A worked example: a minibinder against a Methylobacterium flavin reductase

The most distinctive residue in this binding site is an arginine on a target loop. It carries a positive charge among glycines and small side chains, and the starting minibinder meets it with several acidic residues. The target is a flavin reductase from Methylobacterium, an enzyme that uses a nicotinamide cofactor to reduce flavin. The structures and the binding effects described here alike come from computation; none was measured.

Target sequence: MINIDAFRSCMSLMPAAVHIITTGMENDRIGVTASSVASFSDSPPSVIVSFAENSASAERLKENDSFCVNMLKAEDDGLADIFAGRTGLRGVDRFQHGSWDHLDTGCPALQNAAMSLDCELLDRQYLAGRLVLIGKIIAHRIDEACDPLVYQGRCYRRLAA

Starting minibinder sequence: SRKYDEFSIALEGYTEEQAEAAKKVVEKALRDAGLEFKVYVDPMELSEGAVDYYVNDVEVKKQ

Structure prediction before any mutation:
Amino acid sequence: MINIDAFRSCMSLMPAAVHIITTGMENDRIGVTASSVASFSDSPPSVIVSFAENSASAERLKENDSFCVNMLKAEDDGLADIFAGRTGLRGVDRFQHGSWDHLDTGCPALQNAAMSLDCELLDRQYLAGRLVLIGKIIAHRIDEACDPLVYQGRCYRRLAA
Amino acid sequence: SRKYDEFSIALEGYTEEQAEAAKKVVEKALRDAGLEFKVYVDPMELSEGAVDYYVNDVEVKKQ
Repeated sequence: MINIDAFRSCMSLMPAAVHIITTGMENDRIGVTASSVASFSDSPPSVIVSFAENSASAERLKENDSFCVNMLKAEDDGLADIFAGRTGLRGVDRFQHGSWDHLDTGCPALQNAAMSLDCELLDRQYLAGRLVLIGKIIAHRIDEACDPLVYQGRCYRRLAA
Repeated sequence: SRKYDEFSIALEGYTEEQAEAAKKVVEKALRDAGLEFKVYVDPMELSEGAVDYYVNDVEVKKQ
């Protein structure tokens, strides 16, 4: 079995779209930058995402039955850093940056996101030290002309034209 | 109204052991001040769920 350093090196090579996962409303809003978002099924249309089980984000996500997946545009690496804890801001203070509304669930949806997927929880699982969420997509918003933000090689990147 | 004052401390370049030690320093300071708090060691996993760095996430309960 590979060691942890080898695993982290391998995963750092894999390009991933950068998202902000949000939940809660008003003064209870939280959001966290994540790159572990994947399609789960089309029956029903659903996504899967995971977090470290004992993280501050997981503590709040496990109490809510809805969340929103907000895929970032290439120009929004600064917003990604805010929601990844690099600027010192936490909780609702992060939402002073970016422009946020909501779709159906009330979870924060980024108005200028490349894509927002508004989800009701289908399943919550705990495995391998992870909180795993599976969300049924109940509303969406797309900007089809956008250039997505990518993370690869421990750097923000964009797709080539 | 918010129940907590909150902030994050990014610990780039720290091992997990160093991030846990930093948490204990923060907890001691808050405990010595008589405050109610939670401090986390949060892995930031921008590389497909693998850890890139750690953050101390801090919550201090408002009175």

The arginine is Arg90 of the target. In the starting design, binder residues Glu6, Asp57 and Glu59 all formed salt bridges with it. Elsewhere, binder Glu45 paired with target Arg130, binder Leu46 packed against target Thr33 and Tyr151, and binder Tyr40 lay against target Ser55 and Ala56. Each variant below was compared with the incumbent, the best design up to that point, and replaced it only if its predicted affinity was higher.

The first variant carried the mutation S8H, and its predicted affinity decreased. Residue 8 lies on the binder's first strand, beside the target loop containing Gly85 and Gly88. Ser8 packed on Gly88, and the two residues shared a hydrogen bond between their backbones. The model could not place His8 reliably, so no contact could be credited to it. The larger, aromatic ring may simply have been too bulky for a place where serine fitted closely. The starting design remained the incumbent.

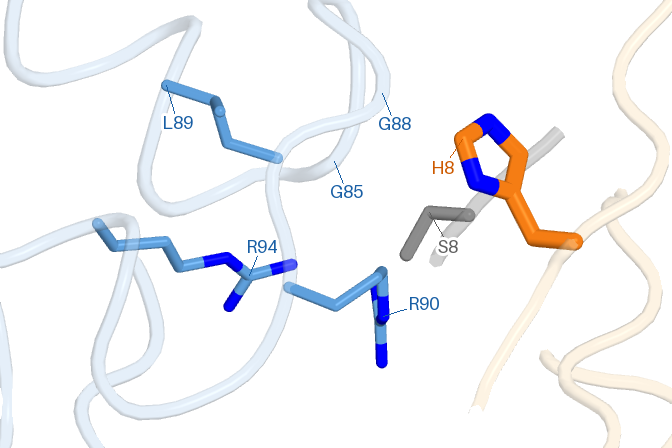
Close-up of S8H, with the old side chain in gray, the new one in orange and target residues including Gly85, Gly88 and Arg90 in blue. Each close-up shows one of several predicted models, with close polar atoms joined by dashes; a bond that most other predictions lack is treated as absent in the text.

The mutation Y40W was tried next, and this variant was more likely to bind, by the model. Residue 40 sits on the binder's second strand. Tyr40 had packed on target Ser55 and Ala56; Trp40 kept both contacts, and also packed on target Glu59 and formed a hydrogen bond with it. A plausible reason is that tryptophan offers a broader aromatic surface while keeping a polar group that can bond to the glutamate. Trp40 was carried forward in the new incumbent.

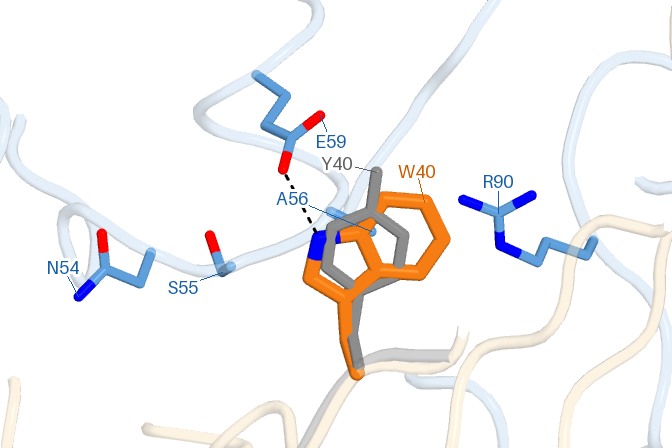
Close-up of Y40W beside target residues Ser55, Ala56 and Glu59.

Two mutations were then combined, R2I and W40F. Predicted affinity decreased. Arg2, near the start of the binder, had packed on target Val92 and formed a salt bridge with target Asp93, whereas Ile2 only grazed target Asn27. Phe40 still packed on target Ala56 and Glu59 but lost the contact with Ser55 and the hydrogen bond to Glu59. Both replacements removed polar groups, which may have cost the design its partners at Asp93 and Glu59. The pair was tested together, so the loss cannot be assigned to either one. The incumbent kept Arg2 and Trp40.

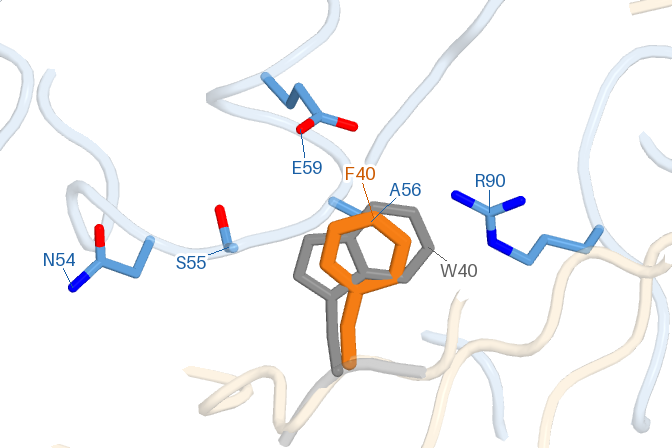
Close-up of W40F beside target residues Ser55, Ala56 and Glu59.

The following variant joined W40Y, a return to the original tyrosine, with L46F. It was much less likely to bind, by the model. Tyr40 packed on the same target residues as Trp40 but lacked the hydrogen bond to Glu59. Residue 46 lies in a binder loop, where Leu46 packed on target Thr33 and Tyr151. Phe46 kept those contacts and added Ala84 and Tyr156, so the contacts at this position do not explain so large a drop. The greater bulk of phenylalanine may have disturbed its surroundings, since Ser8 and Glu45 of the binder each lost a hydrogen bond to the target. The incumbent stood.

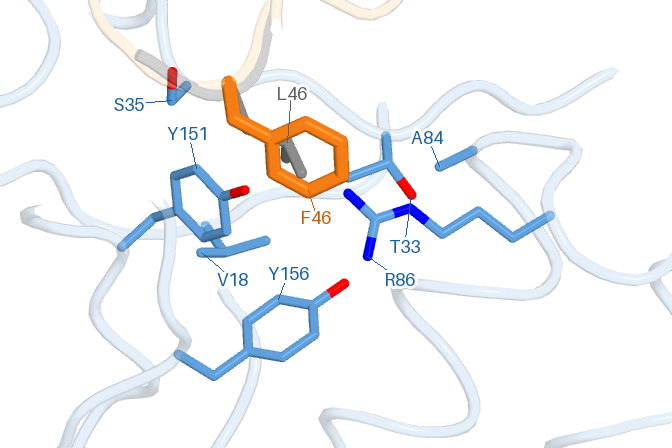
Close-up of L46F among target residues Thr33, Ala84, Tyr151 and Tyr156.

L46D and V58S were made together, and predicted affinity decreased sharply. Leu46 had a greasy side chain resting on target Thr33 and Tyr151, and its backbone was hydrogen-bonded to target Ser35. Asp46 had no reliably predicted position. Val58, on the third strand, had only brushed target Arg90, and Ser58 could not be placed with confidence either. The likelier source of trouble is the charged aspartate in a spot that had held a hydrophobic side chain, although the pairing leaves this unproven. Leu46 and Val58 were retained.

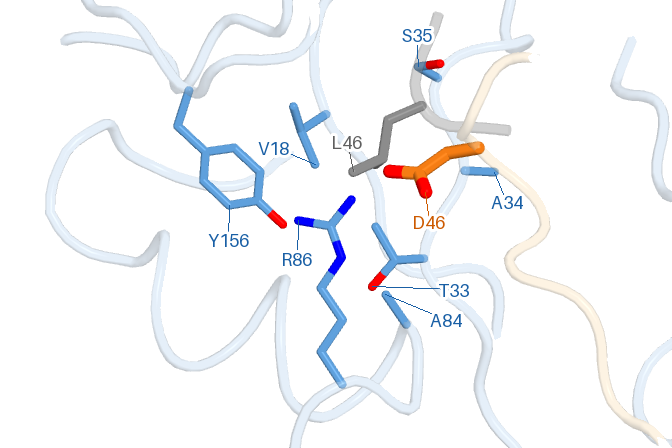
Close-up of L46D near target residues Thr33, Ala84 and Tyr156.

Another double variant, K38R with E45V, was also much less likely to bind, by the model. Both residues are on the second strand. Arg38 preserved the salt bridge that Lys38 had made with target Glu59. At position 45 the change was greater: Glu45 had formed a salt bridge with target Arg130 and a backbone hydrogen bond to target Ser35, while Val45 hardly met either residue. Valine has no charge to offer an arginine, which may account for part of the loss. The incumbent was unchanged.

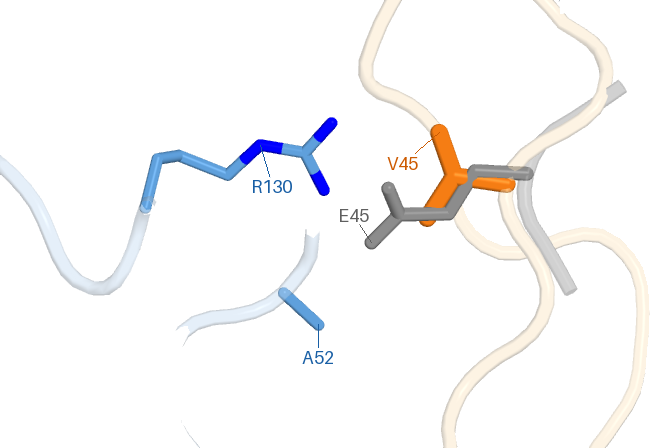
Close-up of E45V beside target residues Ala52 and Arg130.

The variant with E48G and G49N altered neighboring loop residues, and its predicted affinity increased. Glu48 had packed on target Met14 and Ala16 and made a backbone hydrogen bond to target Ser35; Gly48 gave up nearly all of this. Gly49 had made only marginal contact, but Asn49 formed hydrogen bonds with target Ser36, Ser50 and Arg130 and packed on the arginine. The gain may reflect asparagine's polar side chain finding polar partners, though the two mutations were never separated. Both entered the new incumbent.

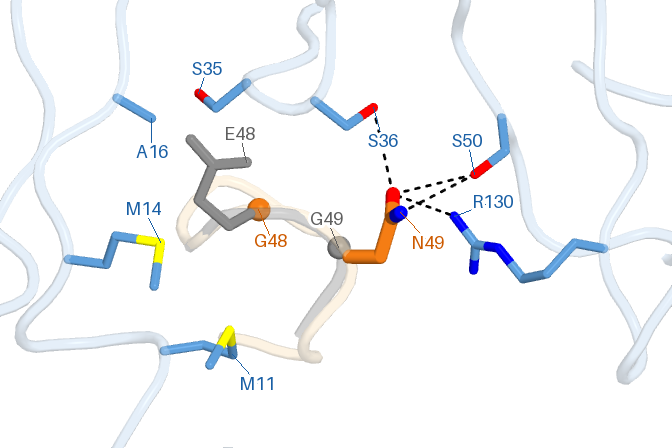
Close-up of E48G and G49N near target residues Met14, Ser36, Ser50 and Arg130.

Next came S8T together with N56L, a variant more likely to bind, by the model. Thr8 kept both of serine's hydrogen bonds, one from its side chain to the backbone of target Gly85 and one between its backbone and that of Gly88. It also packed on Gly85, Gly88 and Arg90. Residue 56, on the third strand, had no steady contact with the target as either asparagine or leucine. Threonine's additional methyl group may explain the extra packing, but the share owed to Leu56 is unknown. The incumbent now included Thr8 and Leu56.

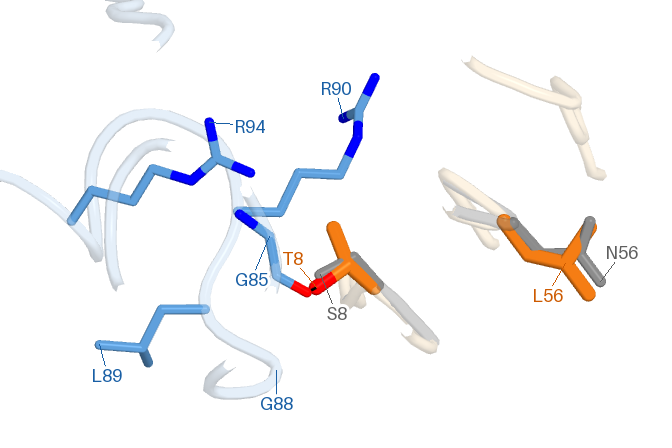
Close-up of S8T and N56L with target residues Gly85, Gly88 and Arg90.

R2K and W40E were introduced as a pair, and predicted affinity decreased. Arg2 no longer had a steady contact in this incumbent, while Lys2 formed a salt bridge with target Asp93. Trp40, by contrast, was packing on target Ser55, Ala56 and Glu59, and Glu40 only skimmed Ala56. The salt bridge between binder Lys38 and target Glu59 vanished as well. Placing a negative charge near target Glu59, itself negative, may have been unfavorable. The incumbent was kept.

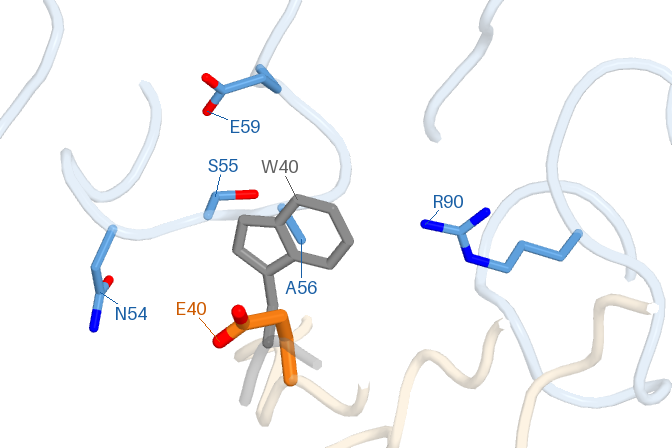
Close-up of W40E beside target residues Ser55, Ala56 and Glu59.

With D42S and Y53F, predicted affinity was essentially unchanged. Asp42, on the second strand, had packed on target Ser55 and hydrogen-bonded to the backbone of Ala56. Ser42 lost the packing but kept the hydrogen bond. On the third strand, Tyr53 had packed on target Arg86 and hydrogen-bonded both to it and to the backbone of Ala84; Phe53 retained only the packing. The small polar serine may have sufficed because it preserved the bond to Ala56. With no improvement predicted, the incumbent stayed.

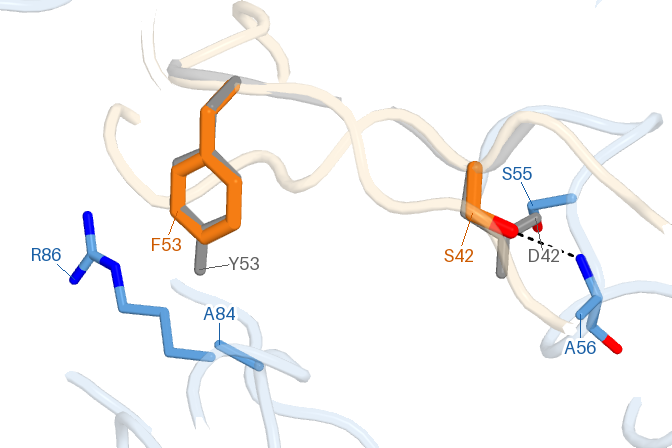
Close-up of D42S and Y53F with target residues Ser55, Ala56, Ala84 and Arg86.

Y53F was then examined alone, and it too left predicted affinity about the same. As before, Phe53 packed on target Arg86 without the hydrogen bonds that Tyr53 had made to Arg86 and the Ala84 backbone. The aromatic ring, common to both residues, may matter more here than the hydroxyl group. Nearby, binder Asp52 regained a salt bridge with target Arg154 but no longer packed on target Tyr151. Tyr53 remained in the incumbent.

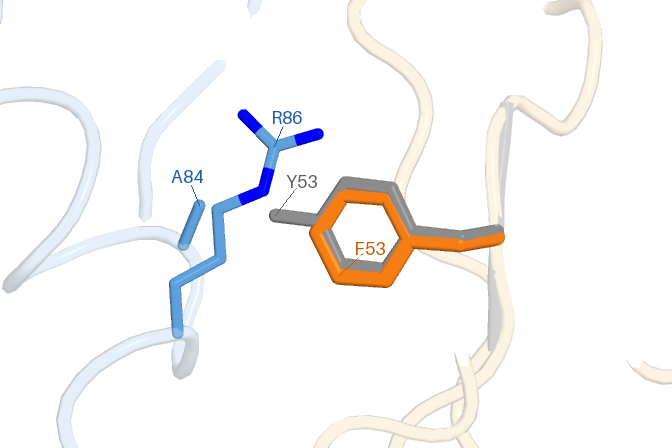
Close-up of Y53F beside target residues Ala84 and Arg86.

A single mutation, E45D, gave a variant less likely to bind, by the model. Asp45 retained the salt bridge with target Arg130, and small contacts appeared elsewhere, including binder Leu46 on target Ala34. The listed contacts therefore do not explain the decline. One possibility is that aspartate, the shorter acid, reaches the arginine less comfortably. Glu45 was kept.

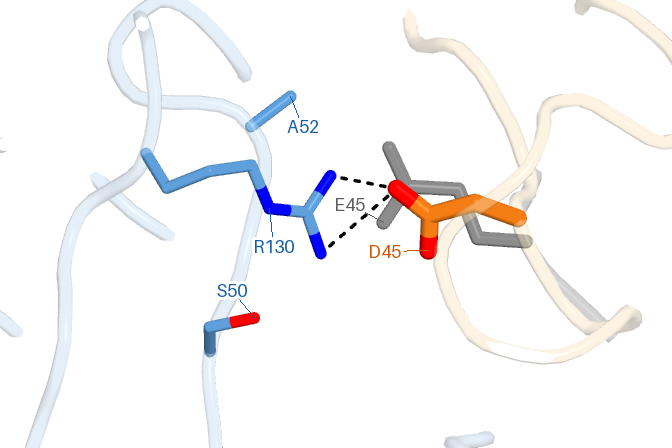
Close-up of E45D beside target residues Ser50, Ala52 and Arg130.

Another single mutation, E59Q, sits at the end of the third strand, and predicted affinity held steady. The binder's Glu59 had packed on target Arg90 and formed a salt bridge with it; Gln59 kept the packing but not the charge pairing. Binder Glu6 and Asp57 also engage Arg90, so the loss of one negative charge may have been easy to absorb. The incumbent retained glutamate.

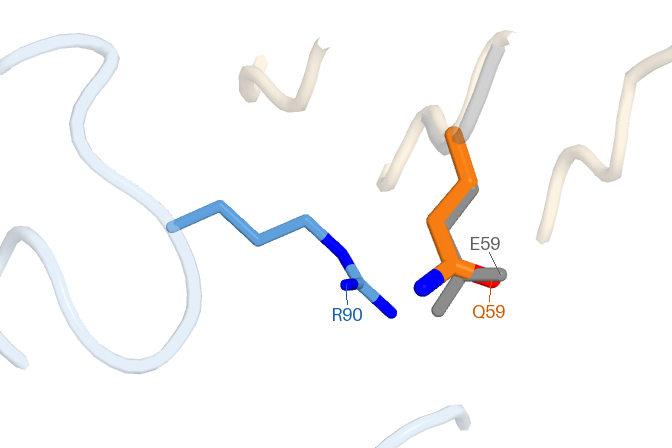
Close-up of E59Q beside target residue Arg90.

E45Y and Y53Q appeared together in a variant whose predicted affinity decreased sharply. Tyr45 packed on target Ala52 and Arg130 and hydrogen-bonded to the arginine, but the salt bridge was gone. Gln53 kept a hydrogen bond to target Arg86 while losing the packing on it and the bond to Ala84's backbone. An uncharged residue at 45 and a non-aromatic one at 53 may both have contributed, and the test cannot divide the loss between them. The incumbent was retained.

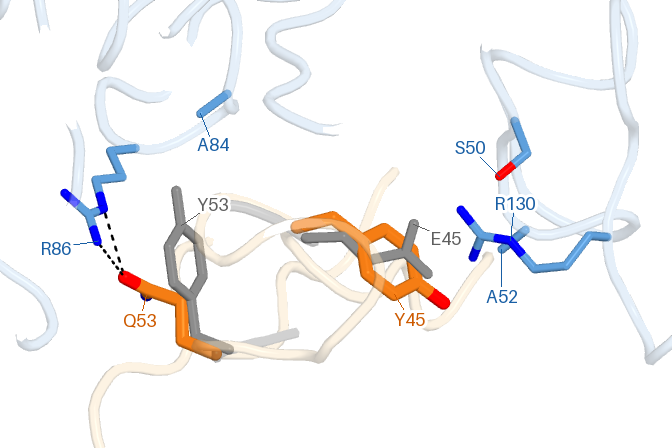
Close-up of E45Y and Y53Q among target residues Ala52, Ala84, Arg86 and Arg130.

The pair T8Y and D52H made binding less likely, by the model. Tyr8 packed on target Gly85, Gly91 and Arg94 and hydrogen-bonded to Arg94, but it lost threonine's hydrogen bonds to Gly85 and Gly88. His52 still met target Tyr151 and added contacts with Arg86 and Arg154. Meanwhile, binder Glu6 left Arg90 for target Arg60. Tyrosine's size may have forced this rearrangement of the first strand, although His52 cannot be excluded. Thr8 and Asp52 stayed in the incumbent.

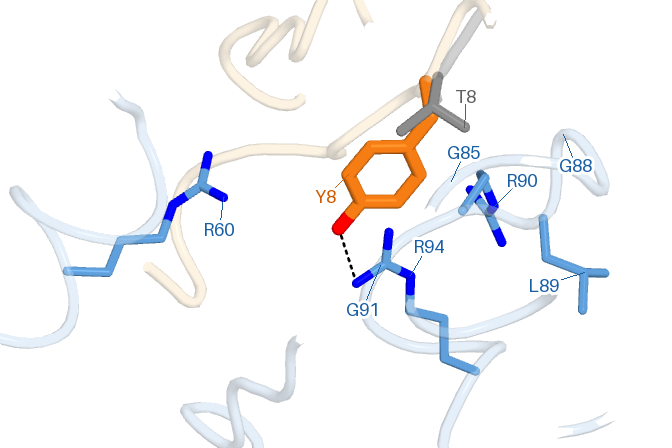
Close-up of T8Y among target residues Gly85, Gly88, Arg90 and Arg94.

R2Q was combined with D42K, and the variant was much less likely to bind, by the model. Neither Arg2 nor Gln2 had a steady contact. Lys42 packed on target Asn54, Ser55 and Ala56, yet its hydrogen bond went to the backbone of Asn54 instead of Ala56. Thr8 also lost its side-chain bond to Gly85. Replacing a short acid with a long, positively charged side chain may have upset the local fit, but the contacts only partly account for so large a drop. The incumbent was not replaced.

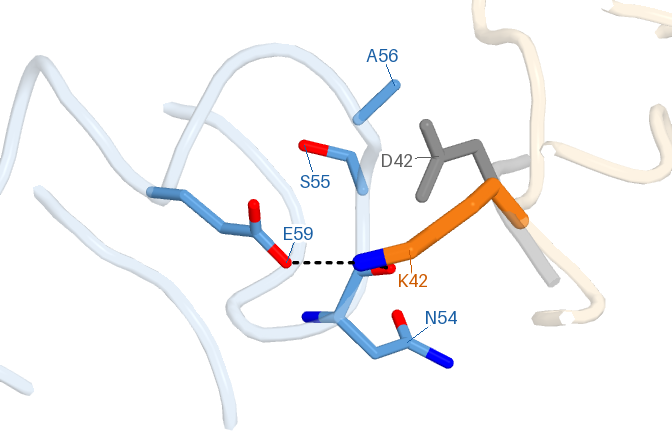
Close-up of D42K beside target residues Asn54, Ser55, Ala56 and Glu59.

The best design overall was therefore the incumbent formed when S8T and N56L joined Y40W, E48G and G49N. Its predicted affinity was far higher than that of the starting design.

Final minibinder sequence: SRKYDEFTIALEGYTEEQAEAAKKVVEKALRDAGLEFKVWVDPMELSGNAVDYYVLDVEVKKQ

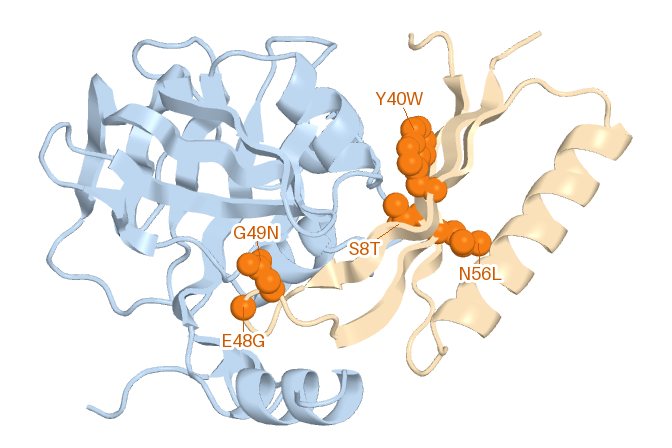
The whole final complex, with the target in pale blue, the binder in pale orange and the side chains that differ from the start as orange spheres.

Taken together, the predictions favor a binder that matches this site's charges and keeps its side chains to size. Position 45 should be glutamate to pair with target Arg130: aspartate alone was worse, and valine and tyrosine each belonged to much weaker pairs. Position 40 favors tryptophan over tyrosine against Ser55, Ala56 and Glu59, and glutamate is best avoided there. Position 8, beside the glycines, suits a small side chain, with threonine preferred, though its gain came alongside N56L; histidine was worse, as was the pair containing tyrosine. Leucine is the safest choice at 46, since phenylalanine and aspartate both appeared in sharply weaker pairs. In the neighboring loop, glycine at 48 with asparagine at 49 is favored as a unit. Position 42 appears to accept aspartate or serine, but lysine is a risk. Position 53 tolerates tyrosine or phenylalanine, and position 59 glutamate or glutamine, provided other acids still face Arg90.